# Reviewing a minibinder against 3-dehydroquinate dehydratase

The binder covers a patch of 3-dehydroquinate dehydratase from Alphaproteobacteria made up of an exposed strand edge, the loops around it and a neighbouring helix. The starting design, a 94-residue minibinder, pairs its first strand with that edge and lays its fourth helix against the target's helix. All structures and changes in binding described here are computed, not measured.

Target sequence: MHKIWVINGPNLNLLGQRNLDHYEGQTFDELTQLLHTKAKEMDLIVECRQSNHEGDLVDWIQAAKSQVEGIIINAGGLTHTSVSIHDALEILECPKIEVHISNIYAREEFRRKSLVSPVVNGMIAGFGQKGYILALEHIKTLIKANN

Starting binder: GEEDEEREIEAGEERFEKLPREEAENIGQLLIKDPKTAFELLLSVLEEFYEDPGSIEELVFVDPEEKFLKEISIKKIISMDEDDIREFVEELLR

Predicted complex (target, then binder):
């Protein structure tokens, strides 16, 4: 079975908690559980990681080189500002998929530029939490093509 | 719509800077680097959204510099067979 990491940046741990007008929204823990279930159906091993600290994400990206066959990353706001994450991703050679829950063009102008997208294999935005499932399906294809 | 004409005057660049926020919220965005990636992402979209597209009305395709390439309604994509999708991808990337 192929192992991948799903790396989530700042504030993603608050998913589903900040939208009090929509009690039916999935929390971060529920998303994590869904990803484990879906990955198992696809013969993938998924480990989900989240941090509000840039350095943790950089360290995990560096560690991924020897530990996993691919990564899915939602760097949160760091997507638009972190040269450090960009540089770490550029060095990493395994399949990499960028995900955003919202369409970044529906947000502020400064969110329309990703420092991550140039150094990953693809980007999926605006599909809500289903964007992570699309990323799982796609990264499985990319890993299989490498093998 | 009567306002659709501005969306095609300047391919890619002008469209993204002028999208209304409401319309942008109903859009799924896919970054495309090659035809194989585009084809397989579209197949995945069909698998996940065939029975329920949710709030997504349009798919927008961008290049690695995040410039607009093309858009298509999700209803149109859902109605296409595999050959139609393959042809769309080929036209998308030339």
């Amino acid at each position: 079975m192929h192992k991948i990491w799903v790396i989530n940046g700042p504030n993603l741990n608050l998913l589903g908690q900040r939208n009090l007008d929509h009690y039916e929204g999935q929390t971060f823990d529920e998303l994590t559980q869904l990803l484990h279930t879906k990955a198992k159906e696809m013969d993938l091993i998924v480990e989900c990681r989240q941090s509000n600290h840039e350095g943790d994400l950089v360290d995990w990206i560096q560690a991924a080189k020897s530990q996993v066959e691919g990564i899915i990353i939602n760097a949160g706001g760091l997507t638009h500002t972190s040269v450090s994450i960009h540089d770490a991703l550029e060095i990493l050679e395994c399949p990499k998929i960028e995900v955003h829950i919202s369409n970044i063009y529906a947000r502020e102008e400064f969110r329309r530029k990703s420092l991550v997208s140039p150094v990953v294999n693809g980007m999926i935005a605006g599909f809500g939490q289903k964007g992570y499932i699309l990323a799982l399906e796609h990264i499985k294809t990319l890993i299989k093509a490498n093998n | 719509g009567e306002e659709d004409e501005e969306r095609e005057i300047e391919a890619g660049e002008e469209r993204f800077e002028k999208l209304p926020r409401e319309e942008a919220e109903n859009i799924g965005q896919l970054l495309i680097k090659d035809p194989k990636t585009a084809f397989e992402l579209l197949l995945s979209v069909l698998e996940e959204f065939y029975e329920d597209p949710g709030s997504i009305e349009e798919l927008v395709f961008v290049d690695p510099e995040e410039k607009f390439l093309k858009e298509i309604s999700i209803k149109k994509i859902i109605s296409m067979d595999e050959d139609d999708i393959r042809e769309f991808v080929e036209e998308l990337l030339r």

The target's strand runs from Gly122 to Ala125, flanked on one side by loops bearing Tyr105 and Ser117, and on the other by Phe127 and the helix face from Lys130 to Leu142. Every residue named with a number above 100 is the target's; the rest are the binder's.

## Leu30Ile

The predicted affinity with Leu30Ile falls far below that of the starting design. Leu30, in the binder's first strand, packs against Ile124 and Phe127, while isoleucine keeps only Phe127. Both are hydrophobic, so shape is the likely cause: isoleucine branches nearer the backbone and seems unable to fill the same space. Leucine stays.

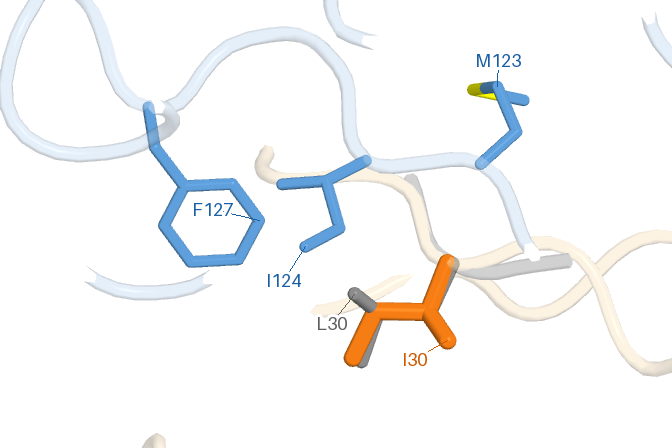
Leu30Ile beside target Met123, Ile124 and Phe127, with the old side chain gray, the new one orange and target residues blue. Only one of the repeated predictions is pictured each time, with dashes for its possible hydrogen bonds; only those that persist from model to model count as bonds in the text.

## Gln29Leu/Phe49Val/Glu66Leu

With these edits engineered in, the target is expected to find the binder a far looser partner. No reliable bound arrangement emerges, so only the old contacts can be read. Gln29 lies against Tyr105 and Ala125, Phe49 in the fourth helix covers Phe127 and Lys130, and loop residue Glu66 hydrogen-bonds to Ser114 and Ser117. Lost aromatic packing or lost polar bonds could each matter. The starting design stands.

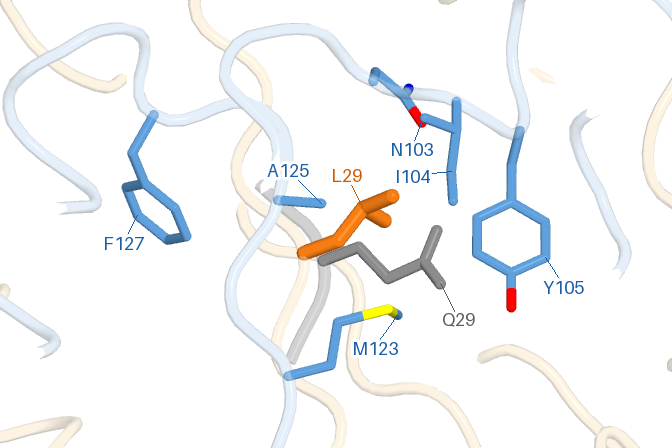
The Gln29Leu edit near target Tyr105, Met123 and Ala125.

## Gln29Leu

On its own, Gln29Leu is predicted to enhance affinity, and it is carried forward. Leucine keeps the packing on Tyr105 and Ala125 and the backbone hydrogen bond to Ala125, although binder Ile56 eases away from Phe127. A nonpolar side chain probably suits that ring and methyl group better than an amide does. The previous loss thus points toward Phe49Val, Glu66Leu or the combination.

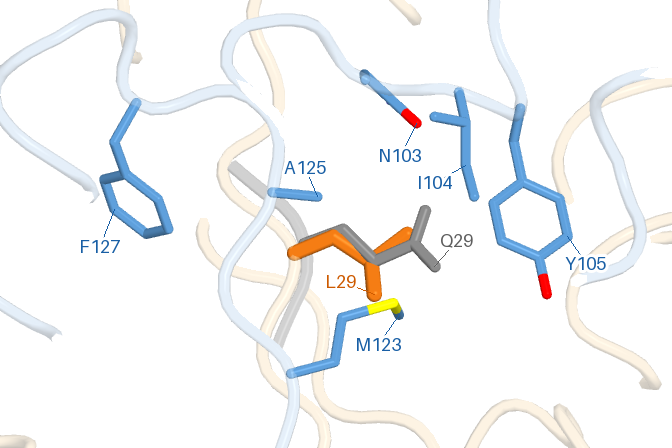
Gln29Leu with target Tyr105, Ala125 and Phe127.

## Phe16Val/Leu29Arg/Ser44Asp

The modelled affinity of this variant trails that of the best design so far by a wide margin, and it is dropped. Valine, in the second helix, loses the contact of Phe16 with Tyr105. Arg29 keeps the strand pairing and adds a hydrogen bond to Asn103, but puts a charge beside Tyr105. In the fourth helix, Asp44 trades serine's hydrogen bond to Glu137 for a like-charge approach. Any of these could contribute.

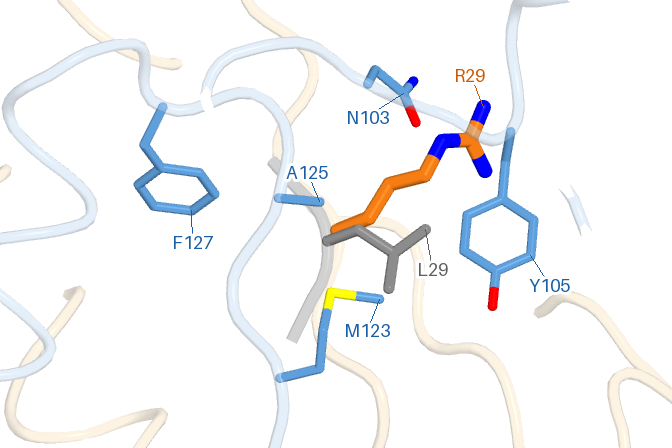
Leu29Arg among target Asn103, Tyr105 and Ala125.

## Ile27Val/Thr37Ser/Glu48Tyr

The target is predicted to hold this variant about as tightly as the best design so far, which is retained. Position 27 only grazes the target either way. Tyr48 removes a negative charge near Glu137 and packs along Lys130, Ile133 and Leu134, but a backbone hydrogen bond to Lys130 disappears. Ser37 gives up most of threonine's packing on His138, Thr141 and Leu142. Gains and losses may cancel.

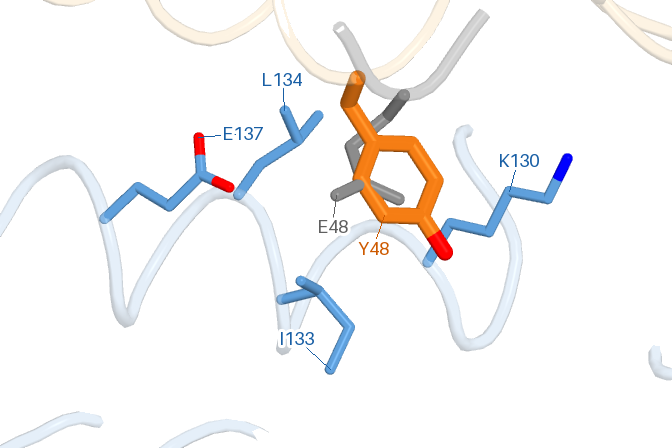
Glu48Tyr facing target Lys130, Ile133, Leu134 and Glu137.

## Glu25Lys

Glu25Lys is computed to reduce affinity and is not kept. Glu25, in the third helix, just brushes Ala106, and lysine makes no lasting contact. So small a difference in contacts does not explain the loss.

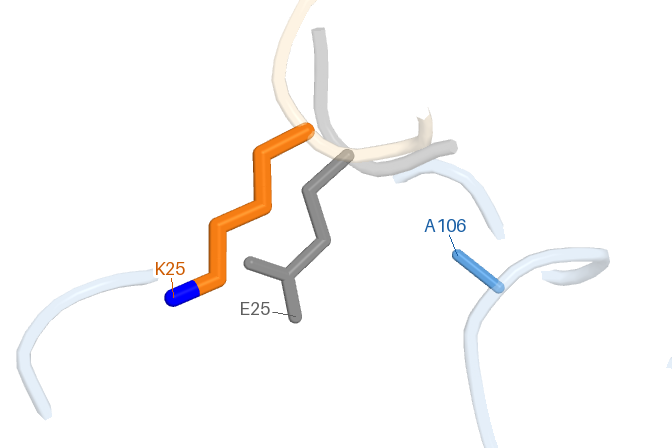
Glu25Lys near target Ala106.

## Gly28Leu/Lys36Asp/Glu66Tyr

Predicted affinity drops far below that of the best design so far, and the edits are discarded. Again no dependable complex is modelled. Gly28 sits in the first strand next to Ala125, Gly126 and Phe127, where leucine may lack room. Tyrosine replaces a glutamate bonded to Tyr105 and Ser117 and might crowd that loop. Lys36 has no regular target contact to lose. The causes cannot be separated.

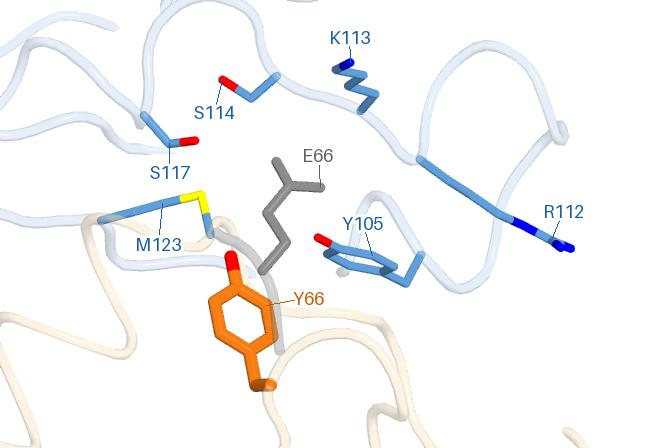
Glu66Tyr, overlaid on the earlier design's pose, with target Tyr105, Ser114 and Ser117.

## Phe16Trp/Glu17Arg/Ile27Val

These edits should leave the binder an essentially unchanged partner in the model, and none is adopted. Tryptophan packs on Tyr105 as phenylalanine does. Arg17 exchanges the salt bridge between Glu17 and Arg112 for packing on Tyr105 and a backbone hydrogen bond to Arg112. Val27 remains peripheral, and binder Ala24 loses a backbone bond to Asn103. This edge of the interface seems to accept alternative contacts.

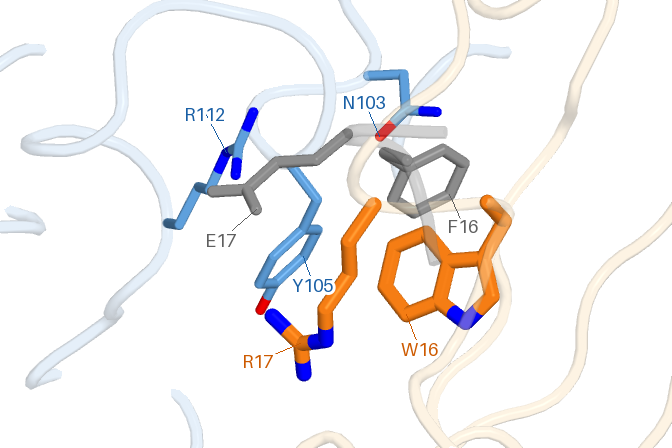
Glu17Arg and Phe16Trp near target Tyr105 and Arg112, with the old binder overlaid on the new pose.

## Glu13Arg

Glu13Arg comes out roughly neutral for predicted affinity. Glu13, in the second helix, lies near the like-charged Glu109. Arginine removes that pairing but forms no stable contact of its own, so Glu13 stays.

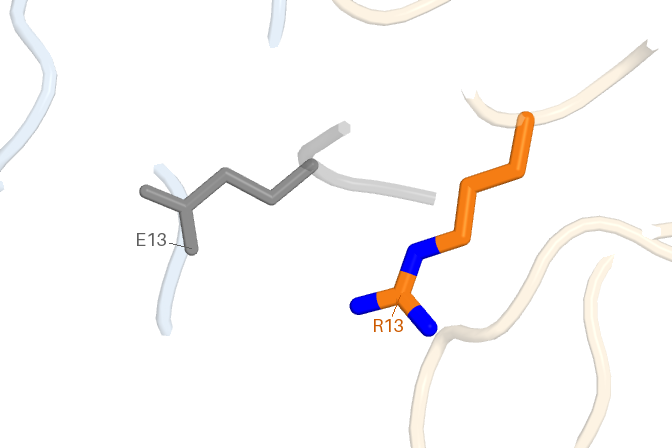
Glu13Arg, with the old binder overlaid on the new pose and no target residue near enough to draw.

## Glu13Lys

The computed affinity with Glu13Lys about equals that of the best design so far, which again stands. Lysine also fails to engage Glu109. The repulsion is probably weak here, perhaps because water screens it.

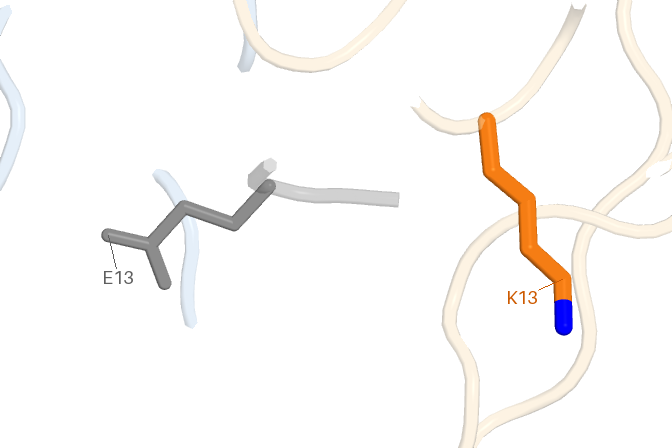
Glu13Lys, with the old binder overlaid on the new pose and no target residue in range.

## Glu13Leu/Phe49Leu/Ile56Ala

The target is expected to find this variant a looser partner, so it is set aside. Leu13 only skims Tyr105. Phe49 spans Phe127, Lys130 and Leu134, whereas leucine reaches just Phe127. Ala56 settles against Phe127 and binder Asp52 gains a salt bridge to Lys130, without making up the difference. Losing the broad ring at 49 is a plausible cause, consistent with the earlier Phe49Val design, though neither isolates it.

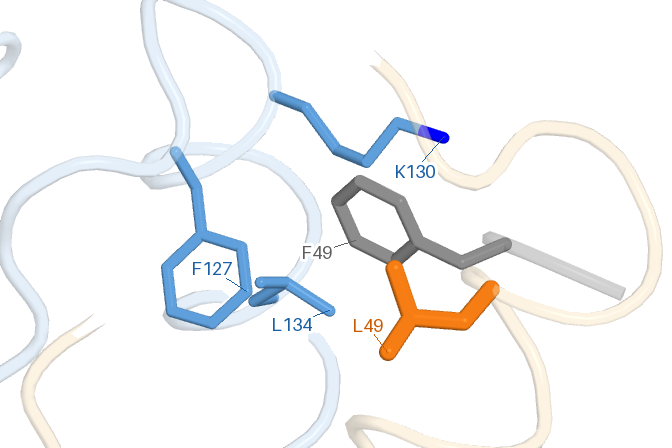
Phe49Leu against target Phe127, Lys130 and Leu134.

## Leu31Met/Ser44Ile/Asp81Ser

This set is predicted to enhance affinity and becomes the best design so far. In the first strand, the longer, flexible Met31 keeps leucine's contacts with Gly122 and Met123, including the backbone bond, and extends to Ser117 and Val120. Ile44 gives up the hydrogen bond to Glu137 but packs across Leu134, Glu137 and His138. Position 81 stays clear of the target. Broader nonpolar packing at 31, 44 or both probably accounts for the gain.

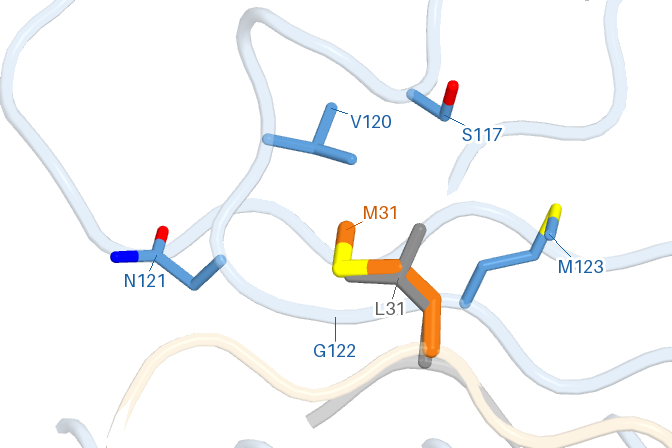
Leu31Met with target Ser117, Val120, Gly122 and Met123.

## Ile27Val/Glu40Thr/Glu66Gly

The predicted affinity with these edits exceeds that of the best design so far, and all are kept. Thr40, in the fourth helix, packs on His138 and Thr141, where glutamate only brushed Thr141. Gly66 surrenders glutamate's hydrogen bonds to Tyr105 and Ser114, while binder Lys33 gains one to the Pro118 backbone. Val27 makes the same faint contacts as isoleucine. No single edit can be credited, but Glu66 is evidently dispensable here. If position 66 contributed to the earlier losses, the nonpolar bulk of leucine and tyrosine is the likelier reason.

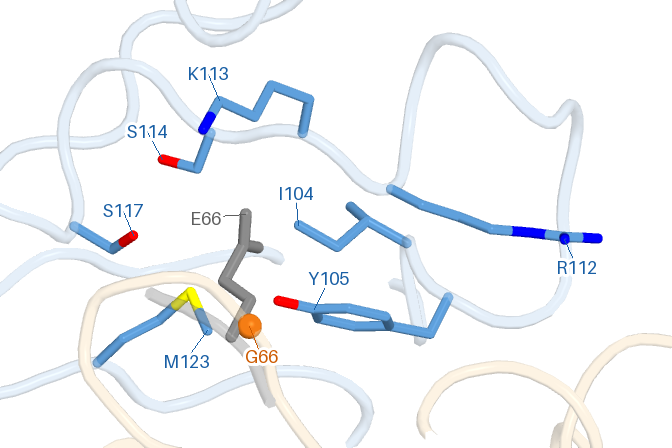
Glu66Gly near target Tyr105, Lys113, Ser114 and Ser117.

## Phe16Met/Ser55Lys/Phe68Ile

In the model, the target finds this variant much the same partner, and it is not taken up. Met16 leaves Tyr105 and only grazes Arg112, but binder Ile68 and Val62 now pack on that tyrosine and Gly66 bonds to it through the backbone. Position 55 stays out of contact. Covering Tyr105 may matter more than which residue covers it.

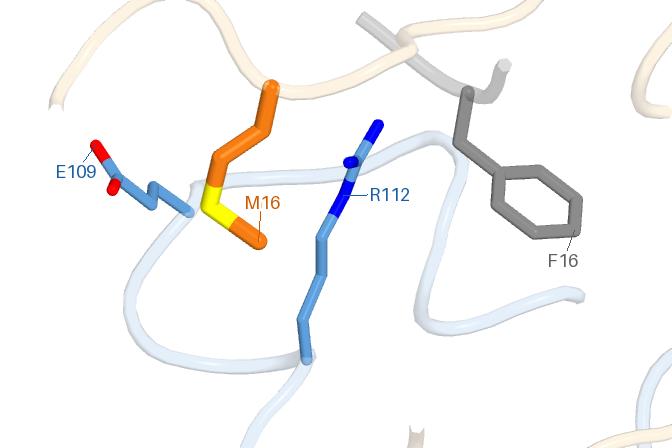
Phe16Met near target Glu109 and Arg112, with the old binder overlaid on the new pose.

## Glu25Tyr/Lys33Asn/Glu48Val

These edits are computed to reduce affinity and are dropped. Lys33, in the loop after the first strand, hydrogen-bonds to the backbone of Pro118 and Val120; the shorter asparagine loses those bonds, probably for lack of reach. Val48 escapes the like charge of Glu137 and keeps Leu134 but loses Lys130. Tyr25, like Lys25 before it, makes no lasting contact. Each could share in the loss.

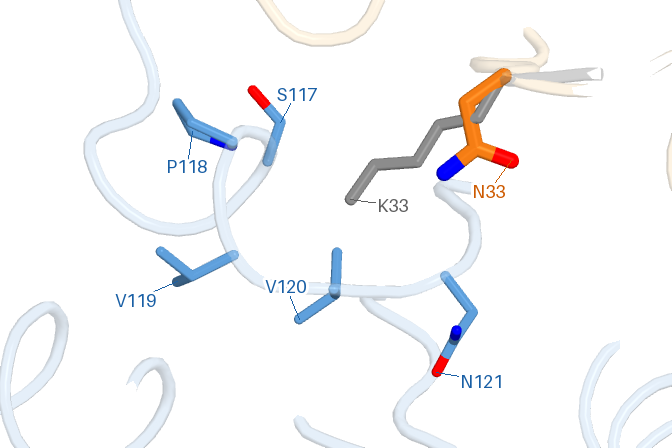
Lys33Asn beside target Pro118, Val120 and Asn121.

## Ala24Leu/Leu30Ile/Ile44Phe

The modelled affinity of this variant trails that of the best design so far, which is retained. Leu24, in the third helix, gains packing on Ala106 and a backbone bond to Asn103. However, Ile30 again misses Ile124, Phe44 loses Leu134, and the salt bridge from binder Asp52 to Lys130 breaks. Leu30Ile is the leading suspect, given its effect alone, though the ring at 44 may also fit poorly.

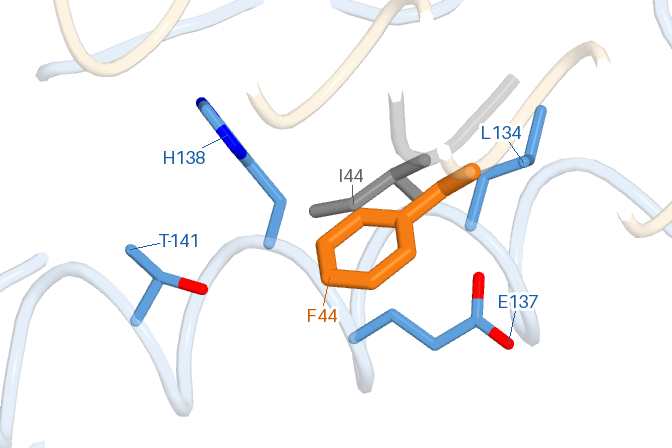
Ile44Phe along target Leu134, Glu137, His138 and Thr141.

## What the target wants from a binder

The best design overall carries Ile27Val/Gln29Leu/Leu31Met/Glu40Thr/Ser44Ile/Glu66Gly/Asp81Ser. It is predicted to bind far better than the starting design, with a confidently modelled interface.

Final binder: GEEDEEREIEAGEERFEKLPREEAENVGLLMIKDPKTAFTLLLIVLEEFYEDPGSIEELVFVDPEGKFLKEISIKKIISMSEDDIREFVEELLR

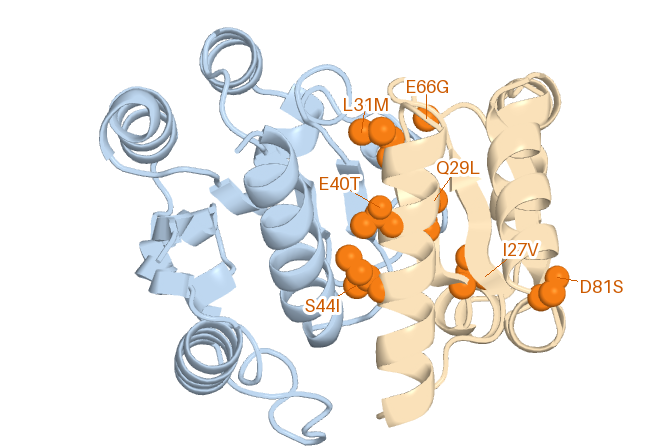
The final complex, with the target pale blue, the binder pale orange and side chains that differ from the start as orange spheres.

The predictions favor a binder strand that pairs with Met123 and Ala125 and carries well-fitted nonpolar side chains: leucine at 29 against Tyr105, leucine at 30 against Ile124 and Phe127, and methionine at 31 reaching Ser117. The evidence is firmest at 29 and 30, where edits are tested alone.

Along the target's helix, they favor compact, uncharged residues, with Thr40 and Ile44 joining Leu41 and Val45 to cover Phe127, Leu134, His138 and Thr141. Phe49 is best kept aromatic. At the rim, the favored design keeps Tyr105 covered, a long hydrogen-bond donor at 33, and the salt bridges from Glu17 to Arg112 and Asp52 to Lys130.

The predictions argue most clearly against isoleucine at 30 and lysine at 25. On the weaker evidence of combined edits, they also disfavor bulk at 28 or 66, arginine at 29, aspartate or phenylalanine at 44, and smaller side chains at 33 or 49. Reversing the charge at 13 brings no predicted benefit.